The target is a J domain-containing protein from rosids, a large group of flowering plants. The site lies on helices near its N-terminus, where hydrophobic side chains sit among many lysines and arginines.

Target sequence: MECNKEAAFRVKEIAEKKFTKRDIAGARRFALKAQKLYPALDGLPQLLATLDVHMAADNRANGEVDWYRVLDVEPSASEDTIRSHYRKLALILHPDKNKAVGADGAFNIISEAWNLLSNKAKRIAYDRKRNVTDMDQKCSTLEIISANLS

Starting minibinder, 72 residues: DDDDEDDDYDTVKPRFDRHSRRYARALQRVFARYEANGGDPDLLDRLLDYFSRRYLDRYLRLERKLARLARQ

Computed backbone of the complex, before any changes:
């Protein structure tokens, strides 16, 4: 239906404006609304993938990006799974095909995730750093619970 | 009703056509209200959520059902 396509295009433009104003979450909300109105709208898969990568990179713990979240994989993922997800994202996000706002930044983010997670030594060091942070949080919680039970 | 498993094409088509007219007018009113209020994206966000619950979800269900029935 042509009115859906026109409406979806207008909503997509609003999503792009929100991204340029640094409202990535708002941009994603509007891009999803555009998708619901007209799923076949040109450039929408590229925009959504771009926004998802930027949102994932903004989600930090102790100043560290969750690189597994960037590639949409579990921390336990095999190297083959990580490679597969990276390749899918790289095809969508490559600057030759992706004209979405923020495209270059998104491609750089997934490339950094791949460089870290595809190197065995870097991945082990990254995982160790994540596990130490988790242990510190758990120990602090257990100390509070134990004090209260007394 | 939209979920009746015994519905055929000739039963669903008038429901779809009626809802499509309501849907088109509602979508026009969403953007007219958005523009009349200075183009506030936060208002449009809420209007599109309401539009989705009230009109779009049913429109998509009827459209998919009608397409399926047209193959029979």
């Amino acid at each position: 239906m042509e009115c859906n396509k026109e409406a979806a295009f207008r909503v997509k433009e609003i999503a792009e404006k929100k991204f340029t104003k640094r409202d990535i979450a708002g941009a994603r909300r509007f891009a999803l609304k555009a998708q619901k109105l007209y799923p076949a709208l040109d450039g929408l898969p590229q925009l959504l993938a771009t926004l998802d990568v930027h949102m994932a990179a903004d989600n930090r713990a102790n100043g560290e990006v969750d690189w597994y979240r960037v590639l949409d994989v579990e921390p336990s993922a095999s190297e083959d799974t990580i490679r597969s997800h990276y390749r899918k994202l790289a095809l969508i996000l490559h600057p030759d095909k992706n004209k979405a706002v923020g495209a270059d930044g998104a491609f750089n983010i997934i490339s950094e995730a791949w460089n870290l997670l595809s190197n065995k030594a870097k991945r082990i060091a990254y995982d160790r750093k994540r596990n130490v942070t988790d242990m510190d949080q758990k120990c602090s919680t257990l100390e509070i619970i134990s004090a209260n039970l007394s | 009703d939209d979920d009746d498993e015994d519905d055929d094409y000739d039963t669903v088509k008038p429901r779809f056509d009626r809802h499509s007219r309501r849907y088109a007018r509602a979508l026009q009113r969403v953007f007219a209200r958005y523009e009349a209020n200075g183009g506030d994206p936060d208002l449009l966000d809420r209007l599109l959520d309401y539009f989705s619950r009230r009109y779009l979800d049913r429109y998509l269900r009827l459209e998919r059902k009608l397409a399926r029935l047209a193959r029979q």

All structures and binding effects described here come from prediction, and none has been measured. Substitutions are always in the binder, and each step is compared with the baseline, the best design so far.

Step 1. What does Phe31Ala/Leu56Gly, with one substitution in each binder helix, do to the starting design?

Result: It ranks far worse, and no reliable complex is predicted. Phe31 in helix 1 normally rests on target Ala7 and Arg10, and Leu56 in helix 2 on target Lys36. Both side chains are cut away, and glycine may also loosen its helix.

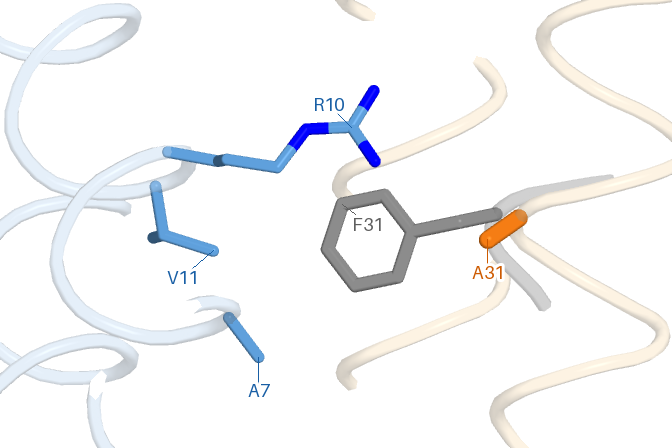
Phe31Ala is overlaid on the earlier pose, with the old side chain gray, the new one orange, and target Ala7, Arg10 and Val11 blue. Dashes in these pictures mark polar contacts in a single prediction; the discussion ignores those that don't recur across predictions.

Step 2. How does Asp49Ala/Asp57Glu in helix 2 fare?

Result: The variant falls far behind, with no dependable pose. The original aspartates form salt bridges with target Lys33 and Lys36, respectively. Either removing the first charge or moving the second outward could be responsible.

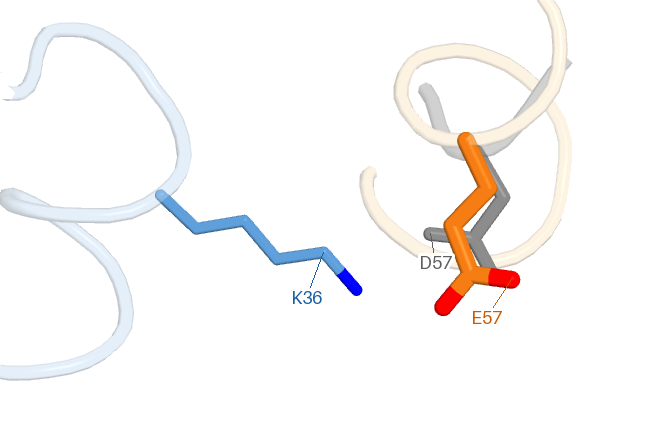
Asp57Glu is overlaid on the earlier pose beside target Lys36.

Step 3. What follows from Pro41Met/Ser52Trp, also in helix 2?

Result: This ranks worse. Met41 lies against target Ile14, Lys17 and Lys18, where proline made only glancing contact. However, Trp52 replaces a hydrogen bond to target Lys36 with packing, and binder Asp57 loses its salt bridge to that lysine, perhaps through crowding.

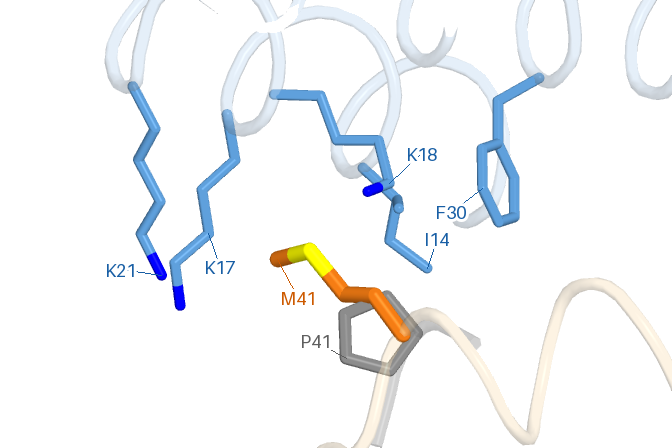
Pro41Met is shown with target Ile14, Lys17, Lys18, Lys21 and Phe30.

Step 4. Where does Tyr23Thr/Phe31Gln in helix 1 rank?

Result: Far worse, and the binder cannot be placed with confidence. Tyr23 normally sits against target Met1 and Asn4 and hydrogen-bonds to the latter. Replacing both rings with smaller polar groups probably strips away too much packing.

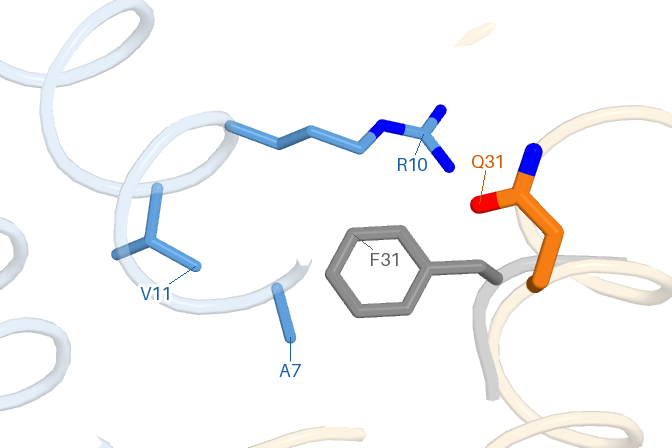
Phe31Gln is superimposed on the earlier pose near target Ala7, Arg10 and Val11.

Step 5. What is the effect of Tyr34Leu in helix 1?

Result: It comes out far behind in the prediction, without a trustworthy pose. Tyr34 covers target Ile14 in the baseline. Leucine is hydrophobic too, so the ring's reach or shape appears to matter.

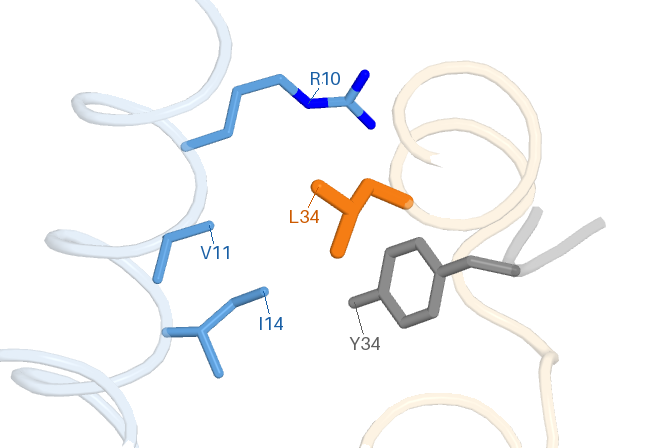
Tyr34Leu is overlaid on the earlier pose by target Arg10, Val11 and Ile14.

Step 6. How does Phe31Glu/Leu48Tyr, spanning both helices, compare?

Result: The pair ranks far worse and yields no convincing complex. Glutamate could pair with target Arg10, but it gives up the ring that meets target Ala7. Tyrosine may also be too bulky where Leu48 leans on target Lys33.

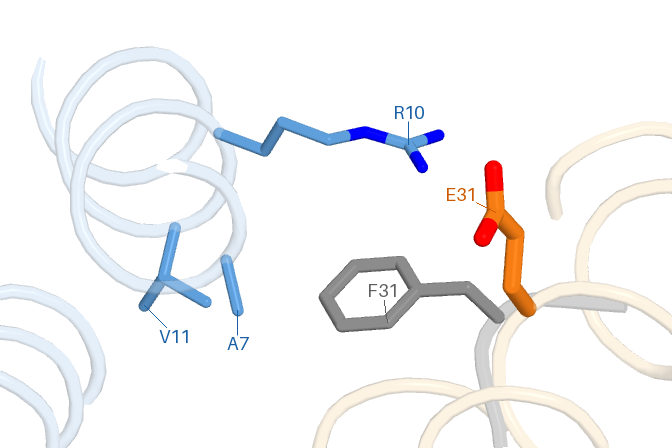
Phe31Glu is set onto the earlier pose with target Ala7, Arg10 and Val11.

Step 7. What happens with Leu27Tyr/Tyr59Leu, which swaps residue types between the helices?

Result: The design lands far behind, its placement uncertain. Leu27 fits against target Cys3 and Ala7, where a ring may lack room, while leucine may fall short of the contact Tyr59 makes with target Met1.

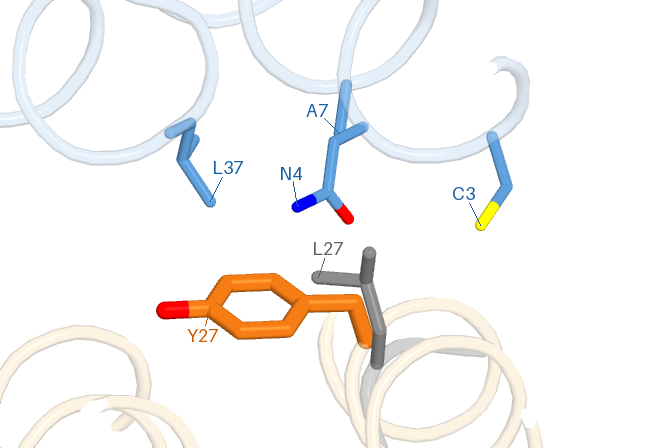
Leu27Tyr appears with target Cys3, Asn4, Ala7 and Leu37.

Step 8. How does Leu27Ile/Asp49Glu, which keeps each residue's chemical class, perform?

Result: It ranks far worse, again lacking a reliable pose. Isoleucine branches closer to the backbone, which may spoil the fit at target Cys3 and Ala7. Glutamate's extra length could also misalign the salt bridge to target Lys33.

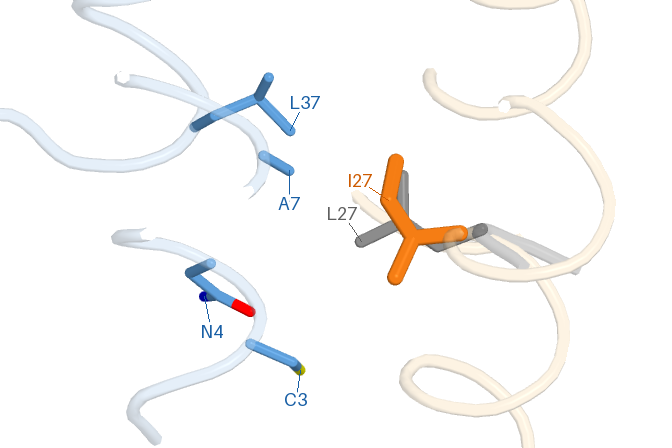
Leu27Ile is drawn beside target Cys3, Asn4, Ala7 and Leu37.

Step 9. What does Ser52Asp in helix 2 do?

Result: The ranking is about level, so the baseline stays. A hydrogen bond to target Lys36 becomes a salt bridge with packing. Binder Asp57 already pairs with that lysine, so a second acid may add little.

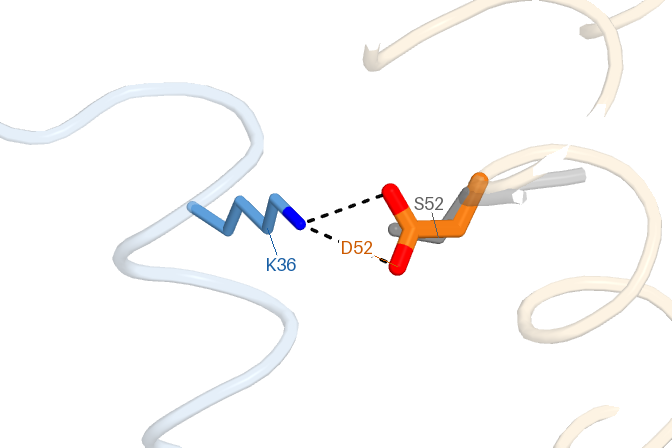
Ser52Asp is shown next to target Lys36.

Step 10. Where does Tyr23Met/Gln28His in helix 1 place the design?

Result: Behind the baseline, and in a different pose. Position 23 loses its hold on target Met1 and Asn4. Position 28, previously without a steady partner, touches and hydrogen-bonds to target Asp96, outside the original site, which apparently does not compensate.

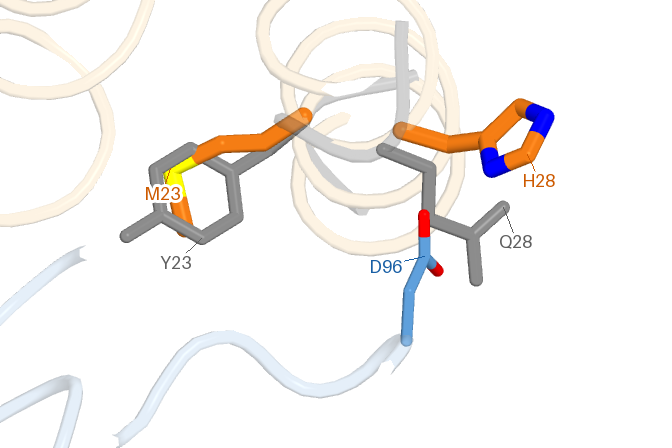
Tyr23Met/Gln28His is shown with target Asp96, the old binder overlaid on the new pose.

Step 11. How does Pro41Leu, early in helix 2, fare?

Result: It roughly ties and is not kept. Leu41 settles against target Ile14, but binder Tyr34 loses its contact there, suggesting that one interaction simply replaces another.

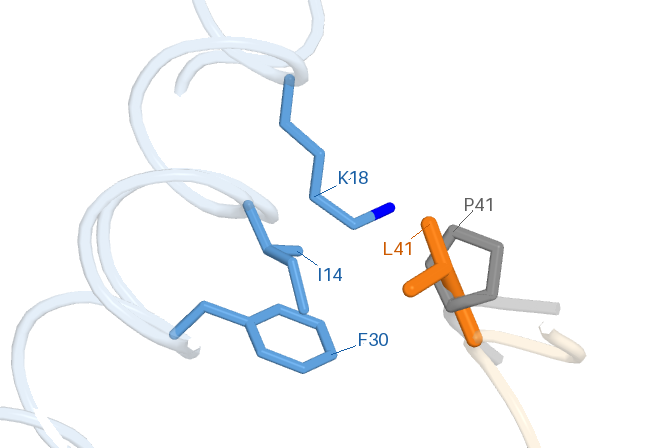
Pro41Leu appears with target Ile14, Lys18 and Phe30.

Step 12. What comes of Leu56Tyr in helix 2?

Result: It ranks better and becomes the baseline. Tyrosine keeps the packing against target Lys36 and adds a hydrogen bond to its backbone, which leucine's side chain cannot make. Binder Phe31 also reaches target Val11, and both gains plausibly help.

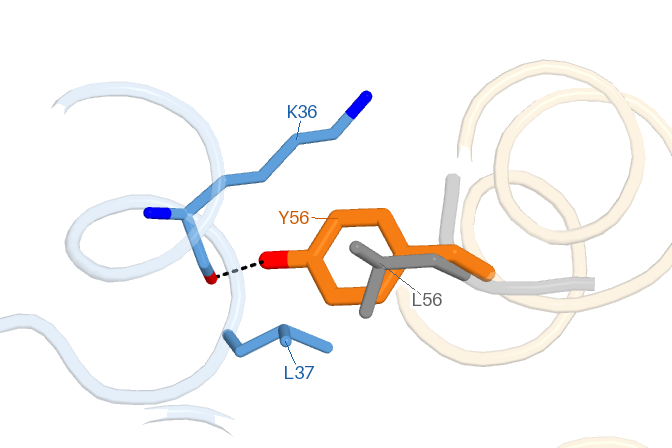
Leu56Tyr is drawn with target Lys36 and Leu37.

Step 13. How does Asp45Glu/Leu60Gln in helix 2 compare with this baseline?

Result: The pair comes out ahead in the prediction, and both substitutions are carried forward. Glu45 retains the salt bridge to target Arg29 and contact with target Phe30, but now lies against target Lys33 instead of pairing with its charge. Neither residue at 60 steadily touches the target, so the contacts do not clearly explain the gain.

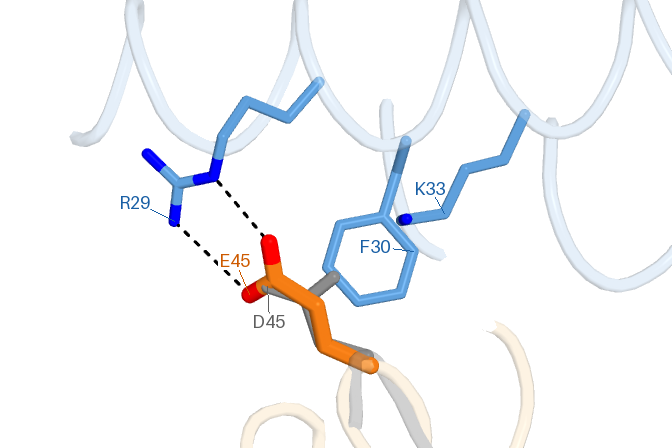
Asp45Glu is shown among target Arg29, Phe30 and Lys33.

Step 14. What does Tyr23Met do on its own?

Result: It ranks worse. Tyr23 here covers target Met1, Cys3 and Asn4 and hydrogen-bonds to Asn4, whereas methionine, lacking the ring and hydroxyl, only grazes Asn4. Binder Phe31 also loses target Val11. Helix 1 seems less well seated in this background.

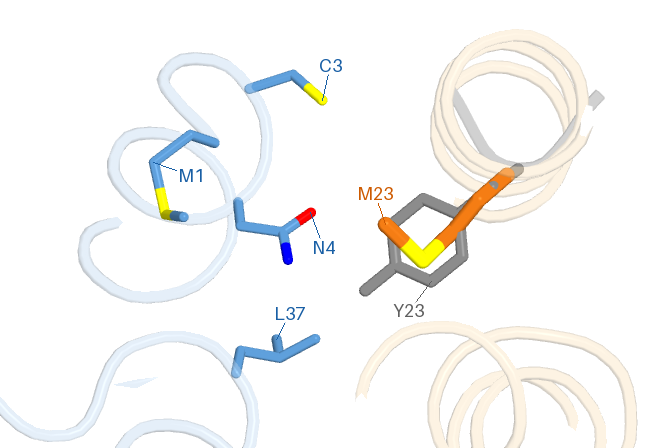
Tyr23Met appears with target Met1, Cys3, Asn4 and Leu37.

Step 15. Where does Leu27Met/Glu45Arg, with one substitution per helix, rank?

Result: Far behind, with no dependable complex. Arginine puts a positive charge where glutamate paired with target Arg29, close to target Lys33, so repulsion is likely. Met27 may separately disturb the fit at target Cys3 and Ala7.

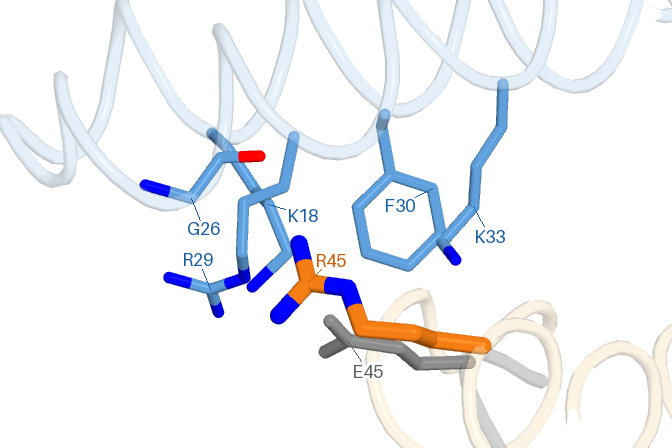
Glu45Arg is overlaid on the earlier pose near target Lys18, Gly26, Arg29, Phe30 and Lys33.

Step 16. What is the effect of Pro41Met/Glu45Gln in helix 2?

Result: The variant ranks worse. Met41 again meets target Ile14, Lys17 and Lys18. Neutral Gln45 offers target Arg29 only a hydrogen bond and no longer rests on target Phe30 and Lys33. Those losses may outweigh the new packing, though methionine could itself carry a cost.

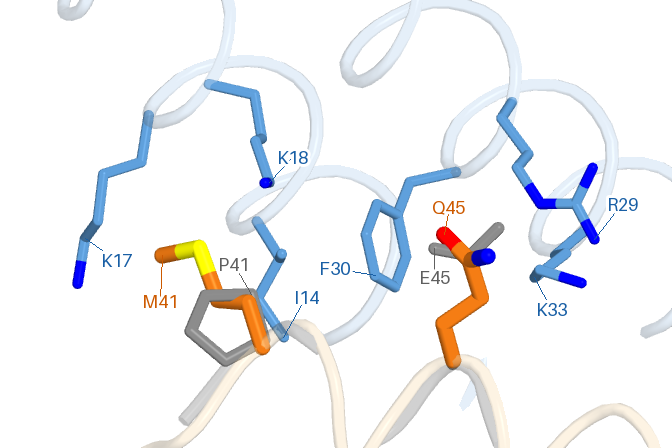
Pro41Met/Glu45Gln is drawn with target Ile14, Lys17, Lys18, Arg29, Phe30 and Lys33.

Step 17. How does Tyr23Met/Tyr56Leu, replacing a tyrosine in each helix, perform?

Result: It comes out ahead and becomes the baseline. Met23 keeps only target Met1, while Leu56 lies against target Lys36 and Leu37. Binder Gln60 takes over the hydrogen bond to the Lys36 backbone, binder Leu27 gains target Asn4, and binder Phe51 gains target Leu37. Binder Phe31 loses target Val11, and binder Ser52 its hydrogen bond to target Lys36.

Earlier single substitutions favored tyrosine at both positions, so their effects appear to depend on context. Removing both rings, with Gln60 now present, may let the helices settle differently.

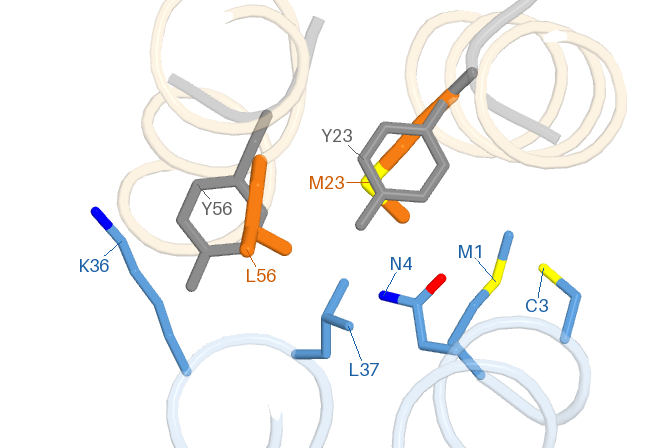
Tyr23Met/Tyr56Leu is shown with target Met1, Cys3, Asn4, Lys36 and Leu37.

Step 18. What follows from Leu56Phe/Asp57Ser in helix 2?

Result: The design ranks far worse. Phe56 touches target Lys36 but no longer target Leu37, and Ser57 gives up the salt bridge to that lysine. Binder Gln60 loses its backbone hydrogen bond too. Binder Ser52 regains its bond to the lysine, apparently too little to offset these losses.

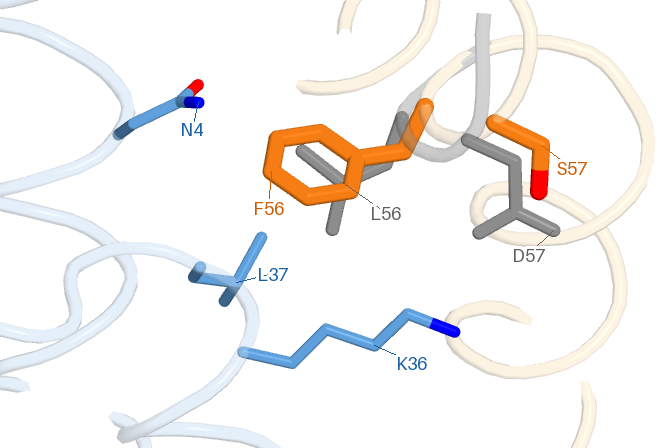
Leu56Phe/Asp57Ser appears with target Asn4, Lys36 and Leu37.

Step 19. How does Ser52Asn in helix 2 fare?

Result: It comes out about even and is not adopted. Asparagine rests against target Lys36, which serine only brushes in this baseline, but binder Leu48 loses contact with target Lys33. The two effects may cancel.

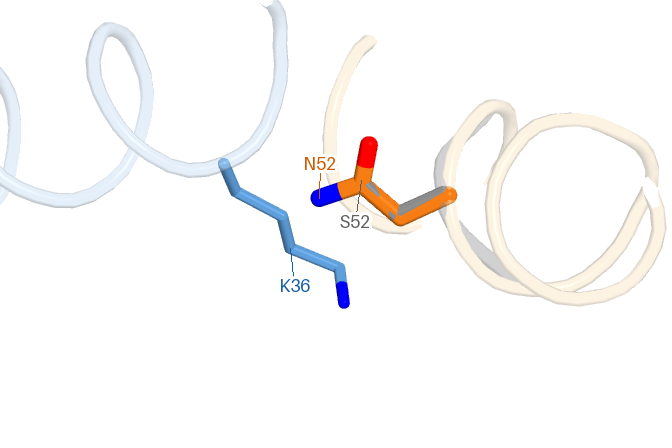
Ser52Asn is drawn beside target Lys36.

The best design overall is the one from step 17, which ranks far better than the start and has a confidently predicted interface. It carries Tyr23Met/Asp45Glu/Leu60Gln, with position 56 back at its original leucine.

Final sequence: DDDDEDDDYDTVKPRFDRHSRRMARALQRVFARYEANGGDPDLLERLLDYFSRRYLDRYQRLERKLARLARQ

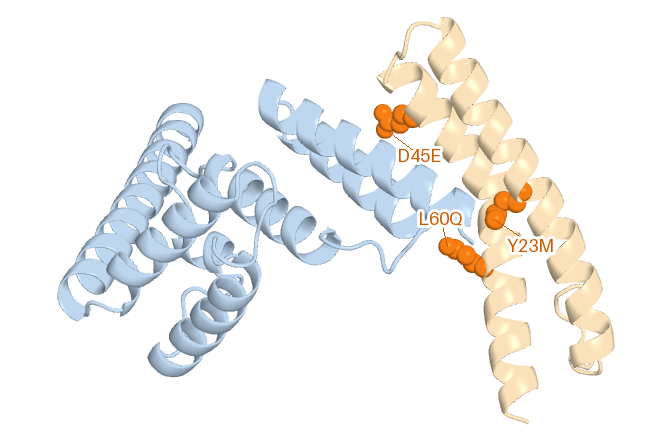
The final complex shows the target in pale blue and the binder in pale orange, with the Tyr23Met/Asp45Glu/Leu60Gln side chains as orange spheres.

On binder helix 1, the predictions favor a hydrophobic face: Leu27 against target Cys3, Asn4 and Ala7, Phe31 against target Ala7 and Arg10, and Tyr34 against target Ile14. Of these, only Tyr34 is tested alone, but every variant altering any of them falls far behind. Binder Glu35, never varied, adds a salt bridge to target Arg10.

On helix 2, they favor acids facing the target's positive charges: Glu45 for target Arg29, Asp49 for target Lys33 and Asp57 for target Lys36. Nonpolar packing accompanies them, with binder Leu48 on target Val11 and Lys33, and binder Phe51 and Leu56 on target Leu37. Binder positions 23, 56 and 60 are best chosen together, and methionine, leucine and glutamine make the highest-ranked combination tried.

The predictions argue against smaller or charged replacements for the rings at 31 and 34, and against neutralizing or reversing the three acids, although most of that evidence comes from paired substitutions. Larger side chains at binder positions 41 and 52 bring no predicted gain in any variant tried, so each added contact should be weighed against what it displaces.